The target is a PRC-barrel domain-containing protein from Actinocatenispora: MTNSTSTNSTDPSQWLGQNVLLSGGDKIGKLVDIYYDAETDTAVFLCVKPRRFSSTQLLVPAGKVHSAPNGLTADWSDEDMKQAPITKPGVSLSADAEQRAFHHYGMSYTPPSTDNGRRLIRH

The starting nanobody, numbered sequentially along its chain, is: DVQLVESGGGLVQAGGSLRVSCAASGRTSSLRAMGWFRQAPGKEREFVAAIVLDDGYTYYADSVKGRFTISRDSAKNTVYLQMNSLKPEDTAVYYCAAIRDSDYVFPGREDDYAYWGQGTQVTVSS

This is the structural model for those sequences.
């Protein structure tokens, strides 16, 4: 390790497997995957598995999540959580699904300039 | 295709309980989730609850959370809505609905539901 000056804005892949909690302390689930912007490599959506034996993965915005001593704390609204869309493990989002997810959360969608027409990528 | 049939509606006093059921028939293996919506006279239809059929994950509207419980049978083609602590404001026609299986769905959004039942009336008297 050459330098340990990383901040809360660092690589969210270090968060994989951690519990995700609302600011009130209620556990939402575990972080199991991340969708990144294919052009900037910044996290856009988190995939949260709400139950240990669930095939359900909640798709939620990455931008309101912060590291804390007991896991990850999310500032998502009740509306965000009660209407969160779901996906399946390992799924690539279609261009239509990407647009619907951005629209659902009030996020601006710009058509990507990637070869496959997708804005989001998983690692 | 898929057909949905609700049953179990009726008249109940405030504070009471009622259970409504929805049986799906046809190509039920093609469903990802089932849910309940309700519409009171003069109001827009609103989301009540949903369940992901594969794993049992549930969604609830704030107005019913803690009072209503959605569940499914072991065959995953019938869903139930147990309604406890009923209020006059819960009076509505309750519609069962279902979402086609796909990799990406919005269980809380009416737009994602492809199949709808005819509805069952629930009336809560004071």
């Amino acid at each position: 390790m050459t330098n340990s000056t990383s901040t809360n804005s660092t690589d969210p892949s270090q968060w994989l497997g951690q519990n995700v909690l609302l600011s009130g302390g209620d556990k939402i689930g575990k972080l199991v995957d991340i969708y990144y912007d294919a052009e900037t490599d910044t996290a856009v959506f988190l995939c949260v598995k709400p139950r240990r034996f669930s095939s359900t993965q909640l798709l939620v915005p990455a931008g309101k999540v912060h590291s804390a001593p007991n896991g990850l704390t999310a500032d998502w609204s009740d509306e965000d959580m009660k209407q969160a869309p779901i996906t399946k493990p390992g799924v690539s989002l279609s261009a239509d699904a990407e647009q619907r997810a951005f629209h659902h959360y009030g996020m601006s969608y710009t058509p990507p300039s990637t070869d496959n027409g997708r804005r989001l990528i998983r690692h | 295709d898929v057909q949905l049939v609700e049953s179990g509606g009726g008249l109940v006093q405030a504070g009471g309980s009622l259970r409504v059921s929805c049986a799906a028939s046809g190509r039920t293996s093609s469903l990802r989730a089932m849910g309940w919506f309700r519409q009171a006279p003069g109001k827009e239809r609103e989301f009540v609850a949903a369940i992901v059929l594969d794993d049992g994950y549930t969604y609830y509207a704030d107005s019913v959370k803690g009072r209503f419980t959605i569940s499914r049978d072991s065959a995953k083609n019938t869903v139930y809505l147990q309604m406890n602590s009923l209020k006059p404001e819960d009076t509505a026609v309750y519609y069962c609905a279902a979402i086609r299986d796909s990799d990406y769905v919005f269980p809380g959004r009416e737009d994602d539901y492809a199949y709808w039942g005819q509805g069952t009336q629930v009336t809560v008297s004071s």

Every structure and effect on binding here is a computational prediction, not a measurement.

So, Asp55Glu/Asp101Glu/Tyr104Asp in the nanobody: good idea or bad idea for binding? Bad idea; predicted binding drops sharply. Tyr104 in CDR3 rests on a nonpolar patch formed by the target's Leu59, Pro85, Leu93, Ala97 and Ala101. Aspartate, poorly suited to that surface, pairs with target Arg100 instead. Glu55 in CDR2 keeps only part of the aspartate's hydrogen bonding, Glu101 loses the salt bridge to target Lys88, and the pose shifts. Any of these swaps could contribute. The starting design remains the template, the best so far on which each variant is built.

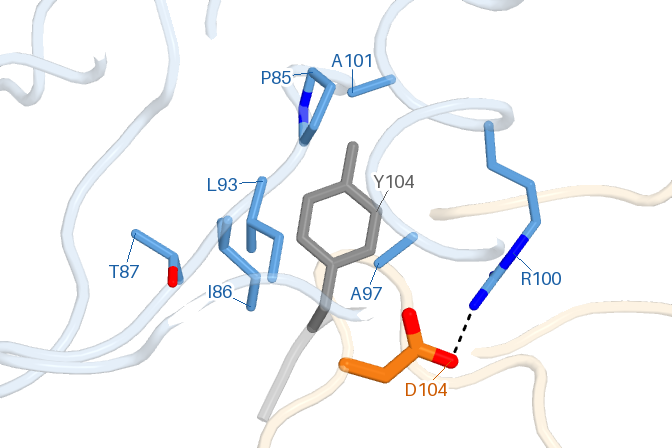
Tyr104Asp near target Pro85, Leu93 and Arg100, with the old side chain gray, the new one orange and the target's residues blue. These views use one predicted model apiece and draw its polar contacts as dashes; the text counts only contacts that most of the models share.

Is Tyr59His/Asp101Ser/Phe106Tyr something we would regret ordering? Probably; modelled binding gets much worse. In CDR2, His59 stays against target Lys82 but gives up the tyrosine's contacts with Gln83 and the Ala84 backbone. In CDR3, Ser101 has no charge to pair with target Lys88, while Tyr106 keeps target His104 but trades Pro85 and Arg100 for Ala84. With losses so scattered, no single swap can take the blame.

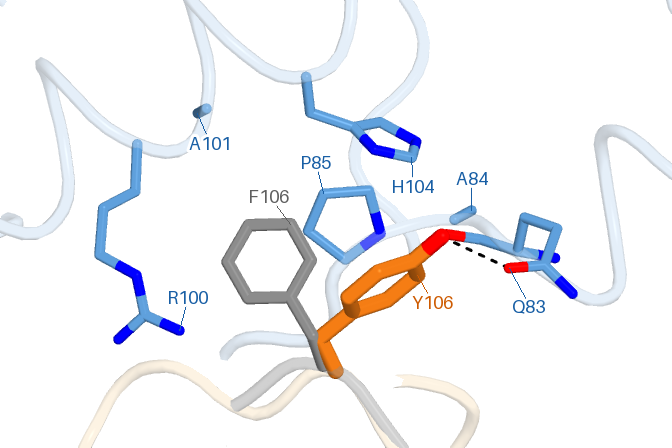
Phe106Tyr with target Ala84, Pro85, Arg100 and His104.

If Val52Tyr/Tyr104Trp/Phe106His were adopted, would it be worth keeping? No, computed binding declines steeply. In the template, Val52 touches target Ile86, Tyr104 covers the nonpolar patch, and Phe106 lies against target Pro85, Arg100 and His104. The variant cannot be placed reliably, so its contacts are unknown. Crowding by the larger rings, or the greater polarity of histidine, is only a possible explanation.

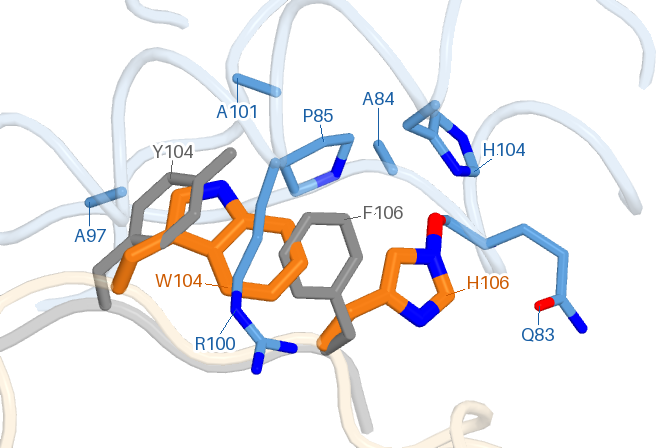
Tyr104Trp/Phe106His with target Pro85, Ala97, Arg100 and His104.

Gain, loss or no change from Arg32Lys/Tyr57Gly/Tyr104Gly? A large predicted loss. The template's Arg32, in CDR1, leans on target Ile86 and Lys88, and its Tyr57, in CDR2, on target Pro50, Thr56 and Leu58. No trustworthy pose emerges for the variant. Replacing both tyrosines with glycine removes broad packing surfaces and may loosen both loops.

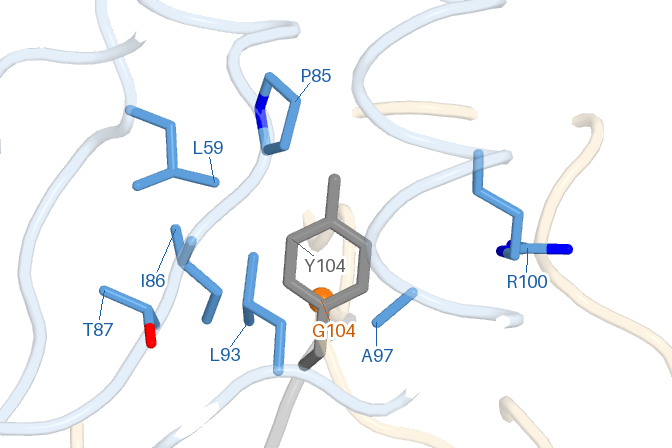
Tyr104Gly with target Leu59, Pro85, Leu93 and Ala97.

How would you describe the impact of Arg32Val/Asp54Asn/Pro107Lys on binding? Strongly negative, by the prediction. Binder residues Arg32 and Pro107 both touch target Ile86 in the template, and the binder's Asp54 hydrogen-bonds to target Ser55. Losing proline might relax a useful CDR3 shape, but the new arrangement is too uncertain for contacts to explain the result.

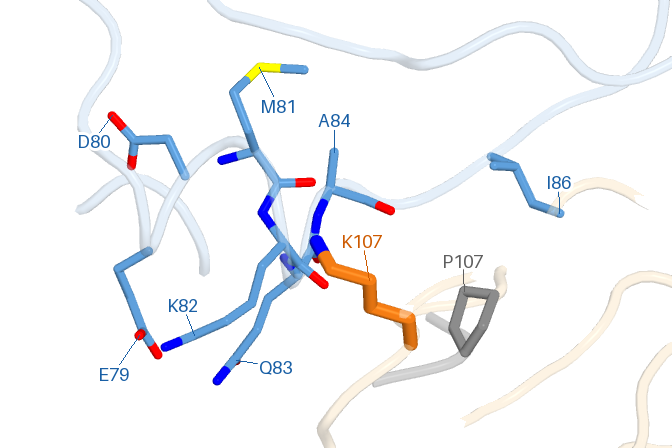
Pro107Lys, laid onto the template's pose, with target Lys82, Gln83, Ala84 and Ile86.

What about Arg32Tyr/Asp103Glu/Tyr104Ile: good idea or bad? Good idea; predicted affinity rises. Tyr32 keeps the packing against target Ile86 and Lys88 without putting a positive charge beside that lysine. The longer Glu103 loses a backbone hydrogen bond to target Lys88 but reaches Leu93 and hydrogen-bonds to Ser94, including its backbone. Ile104 still covers much of the nonpolar patch, so a ring is apparently dispensable there.

Relief of repulsion and the new hydrogen bonds are plausible reasons, though none of the swaps is tested alone. All three carry forward as the new template.

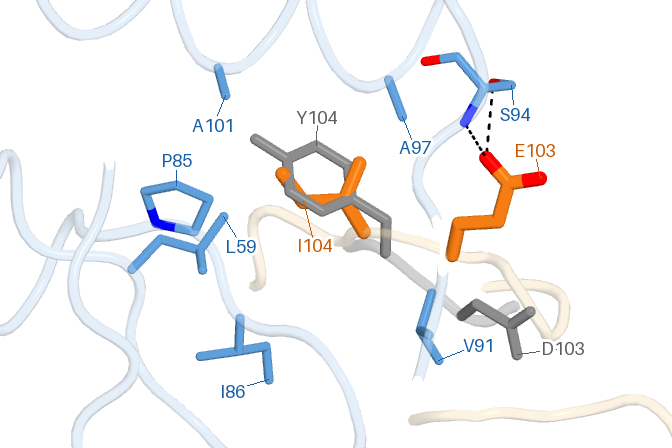
Asp103Glu/Tyr104Ile with target Leu59, Pro85, Val91, Ser94 and Ala97.

Would we regret ordering Tyr32Phe/Val52Ile/Ile104Thr? Probably; binding is expected to be far weaker. The swaps remove a hydroxyl beside target Ile86 and Lys88, enlarge a valine that only grazes target Thr56 and Ile86, and put a smaller, polar side chain at the nonpolar patch. That last change is a reasonable suspect, but there is no dependable pose to check it against.

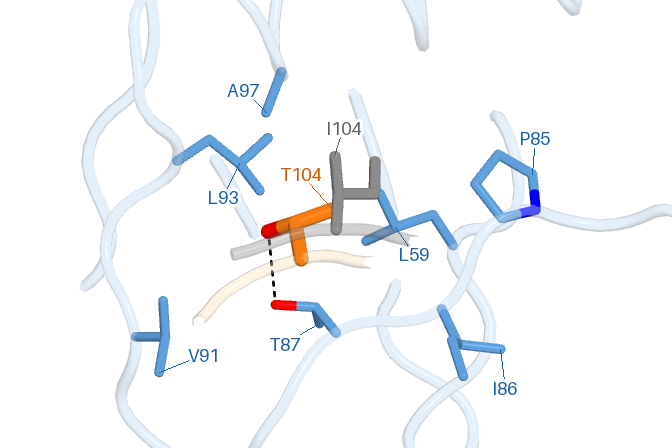
Ile104Thr with target Leu59, Pro85, Leu93 and Ala97.

Would Val52Leu/Ile104Pro/Phe106Leu be worth keeping? No, modelled binding falls a long way. Leu52 makes fuller contact with target Thr56 and Ile86, but Pro104 leaves the nonpolar patch and Leu106 no longer reaches target Arg100. The binder's Val105 also slips off target Ile86, and target Lys88 pairs with the binder's Asp54 and Asp55 in place of Asp101. This suggests a rearranged CDR3, perhaps because proline restricts the backbone.

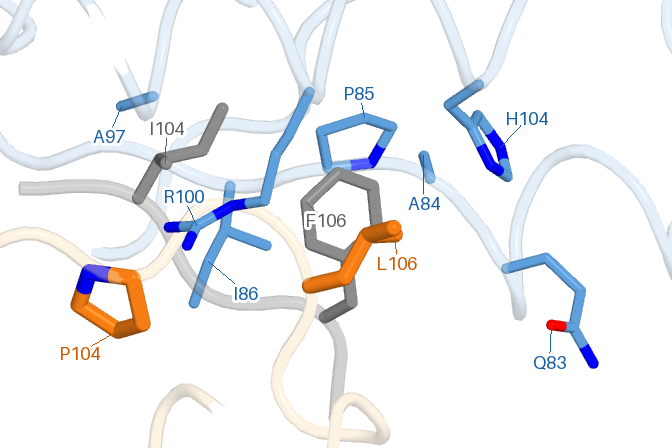
Ile104Pro/Phe106Leu with target Pro85, Ile86, Arg100 and His104.

Does Asp55Gln alone bring a gain, a loss or no change? A large computed loss. The binder's Asp55 sits in a web of hydrogen bonds with target Ser54, Ser55 and Thr56. Glutamine keeps the backbone bond to target Arg51 and finds the backbone of Phe53, but the web is gone. A short, charged acceptor seems to fit this loop's hydroxyls and backbone much better than a longer, neutral amide.

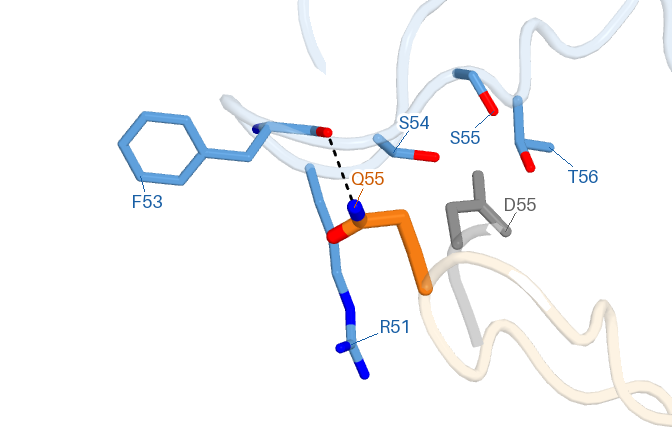
Asp55Gln with target Arg51, Phe53, Ser54, Ser55 and Thr56.

How would you rate the effect of Val52Gln on binding? Negative, according to the prediction. This CDR2 valine brushes target Thr56 and Ile86, while glutamine just skims Ser55 and Thr56. Such faint contacts explain little, though a compact nonpolar residue may support the binder's loop better.

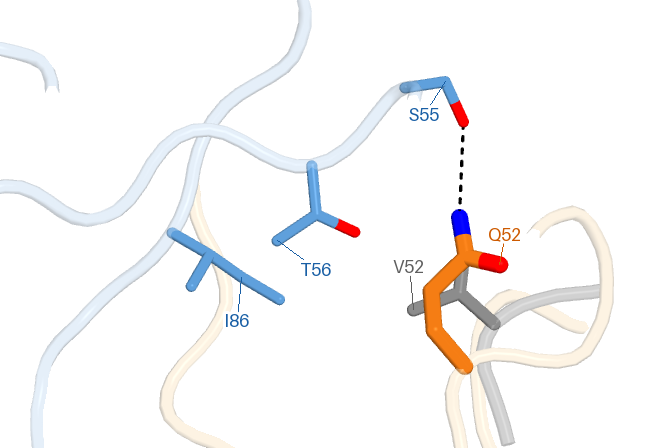
Val52Gln with target Ser55, Thr56 and Ile86.

Now Val105Leu: good idea or bad idea? Bad idea; predicted binding drops. At this CDR3 position, both residues lie against target Ile86 and make a backbone-to-backbone hydrogen bond with it, so the contacts do not explain the difference. Valine's branching close to the backbone may favor the extended shape that such pairing needs.

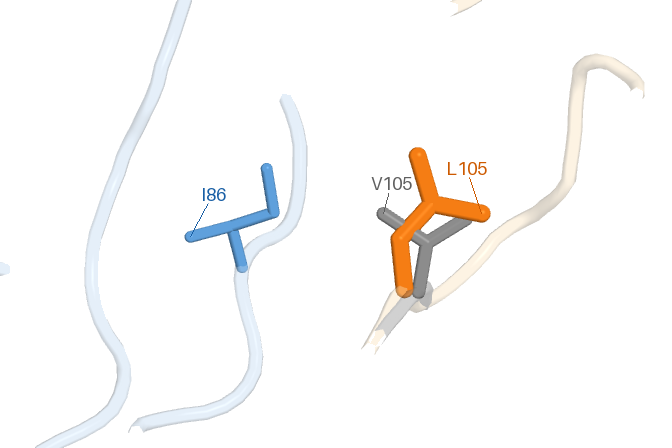
Val105Leu with target Ile86.

Is Tyr57Ile an order we would regret? Probably; computed binding gets worse. The tyrosine in CDR2 spans target Pro50, Arg51 and Thr56, whereas isoleucine touches only Arg51. Nearby, the binder's Asp55 also loses its packing against target Ser54. A flat ring appears to cover this loop in a way that a shorter, branched side chain cannot.

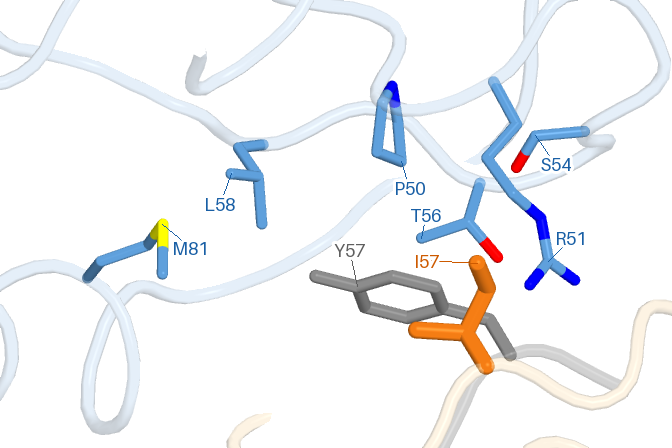
Tyr57Ile with target Pro50, Arg51, Ser54 and Thr56.

If we adopted Asp55Asn/Tyr57Phe/Asp101Val, would it earn its place? No, predicted binding declines greatly. The swaps remove the charge facing the target's Ser54 to Thr56 loop, the hydroxyl of the neighboring ring, and the salt-bridge partner of target Lys88. The variant has no reliable placement, so the cause is uncertain, although Asp55Gln already suggests that binder position 55 is sensitive.

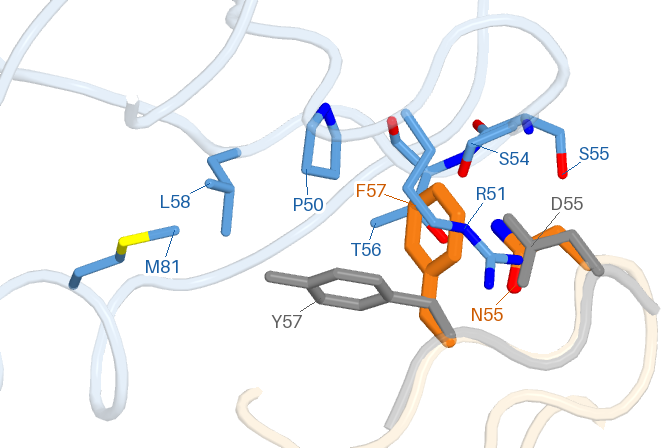
Asp55Asn/Tyr57Phe, laid onto the template's pose, with target Pro50, Arg51, Ser54, Ser55 and Thr56.

Gain, loss or no change from Gly108Leu? A large predicted gain. This CDR3 glycine makes no lasting contact with the target, while leucine settles against target Lys82 and Gln83. Both have polar tips, but their carbon stems offer surface that a leucine can plausibly cover. Elsewhere, the binder's Lys65 is no longer close to the like charge of target Lys82, and its Ile104 trades target Pro85 for Leu93. The credit belongs to this lone swap, which joins the template.

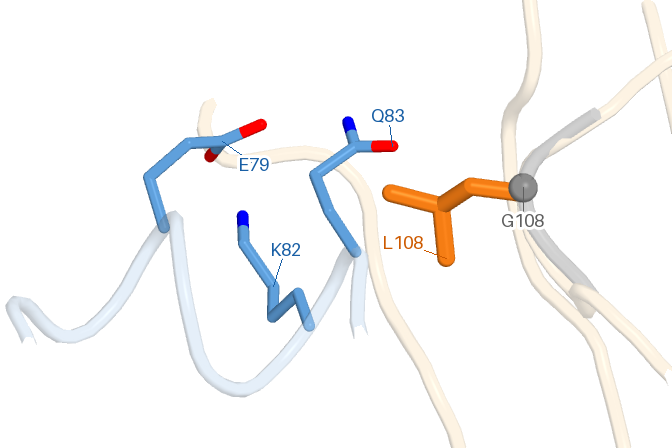
Gly108Leu with target Glu79, Lys82 and Gln83.

How would you describe the impact of Tyr57Phe on its own? Negligible, most likely; modelled binding holds steady. Phenylalanine meets target Pro50, Arg51 and Thr56 just as tyrosine does, suggesting that the ring matters more than its hydroxyl. It also points toward the aspartate swaps as the trouble in Asp55Asn/Tyr57Phe/Asp101Val. The template keeps Tyr57.

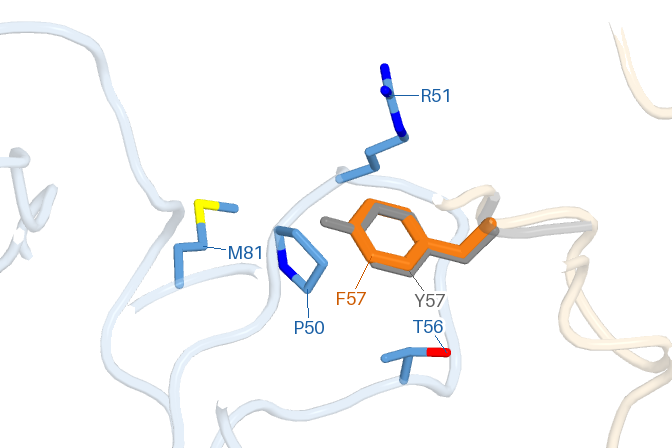
Tyr57Phe with target Pro50, Arg51, Thr56 and Met81.

The best design overall carries Arg32Tyr/Asp103Glu/Tyr104Ile/Gly108Leu, has a confidently modelled interface, and is predicted to bind far better than the start: DVQLVESGGGLVQAGGSLRVSCAASGRTSSLYAMGWFRQAPGKEREFVAAIVLDDGYTYYADSVKGRFTISRDSAKNTVYLQMNSLKPEDTAVYYCAAIRDSEIVFPLREDDYAYWGQGTQVTVSS

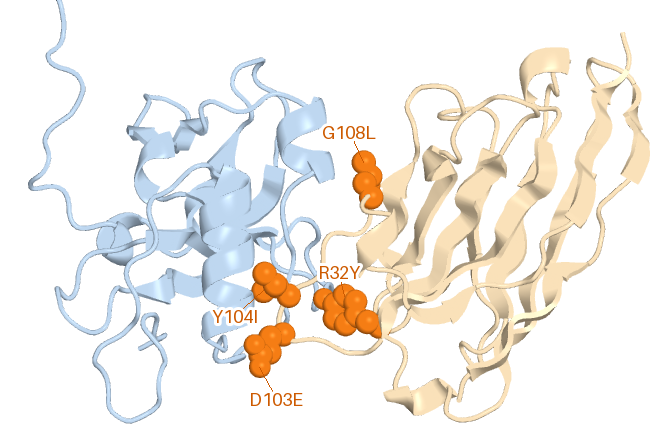
The whole final complex, with the target pale blue, the binder pale orange and the side chains that differ from the start as orange spheres.

What, then, does this target want from a binder? In CDR3, the predictions favor nonpolar side chains of the right shape: Ile104 against target Leu93, Ala97 and Ala101, Val105 paired with target Ile86, and Phe106 against target Pro85, Arg100 and His104. The clearest single gain comes from Leu108 on target Lys82 and Gln83. In CDR2, they favor a compact Val52, an aspartate at 55 for the target's serine and threonine loop, and an aromatic ring at 57, either tyrosine or phenylalanine.

The favored design also meets target Lys88 with an uncharged Tyr32 and an acidic Asp101, and reaches target Ser94 with Glu103. These preferences, like those at binder positions 104 and 106, rest on combined swaps and are less certain.

On the binder, the predictions argue against lengthening or neutralizing Asp55, removing the ring at 57, enlarging the valines at 52 and 105, and, more tentatively, putting a small polar residue, glycine or proline at 104. Even a swap that keeps the same contacts can cost predicted affinity.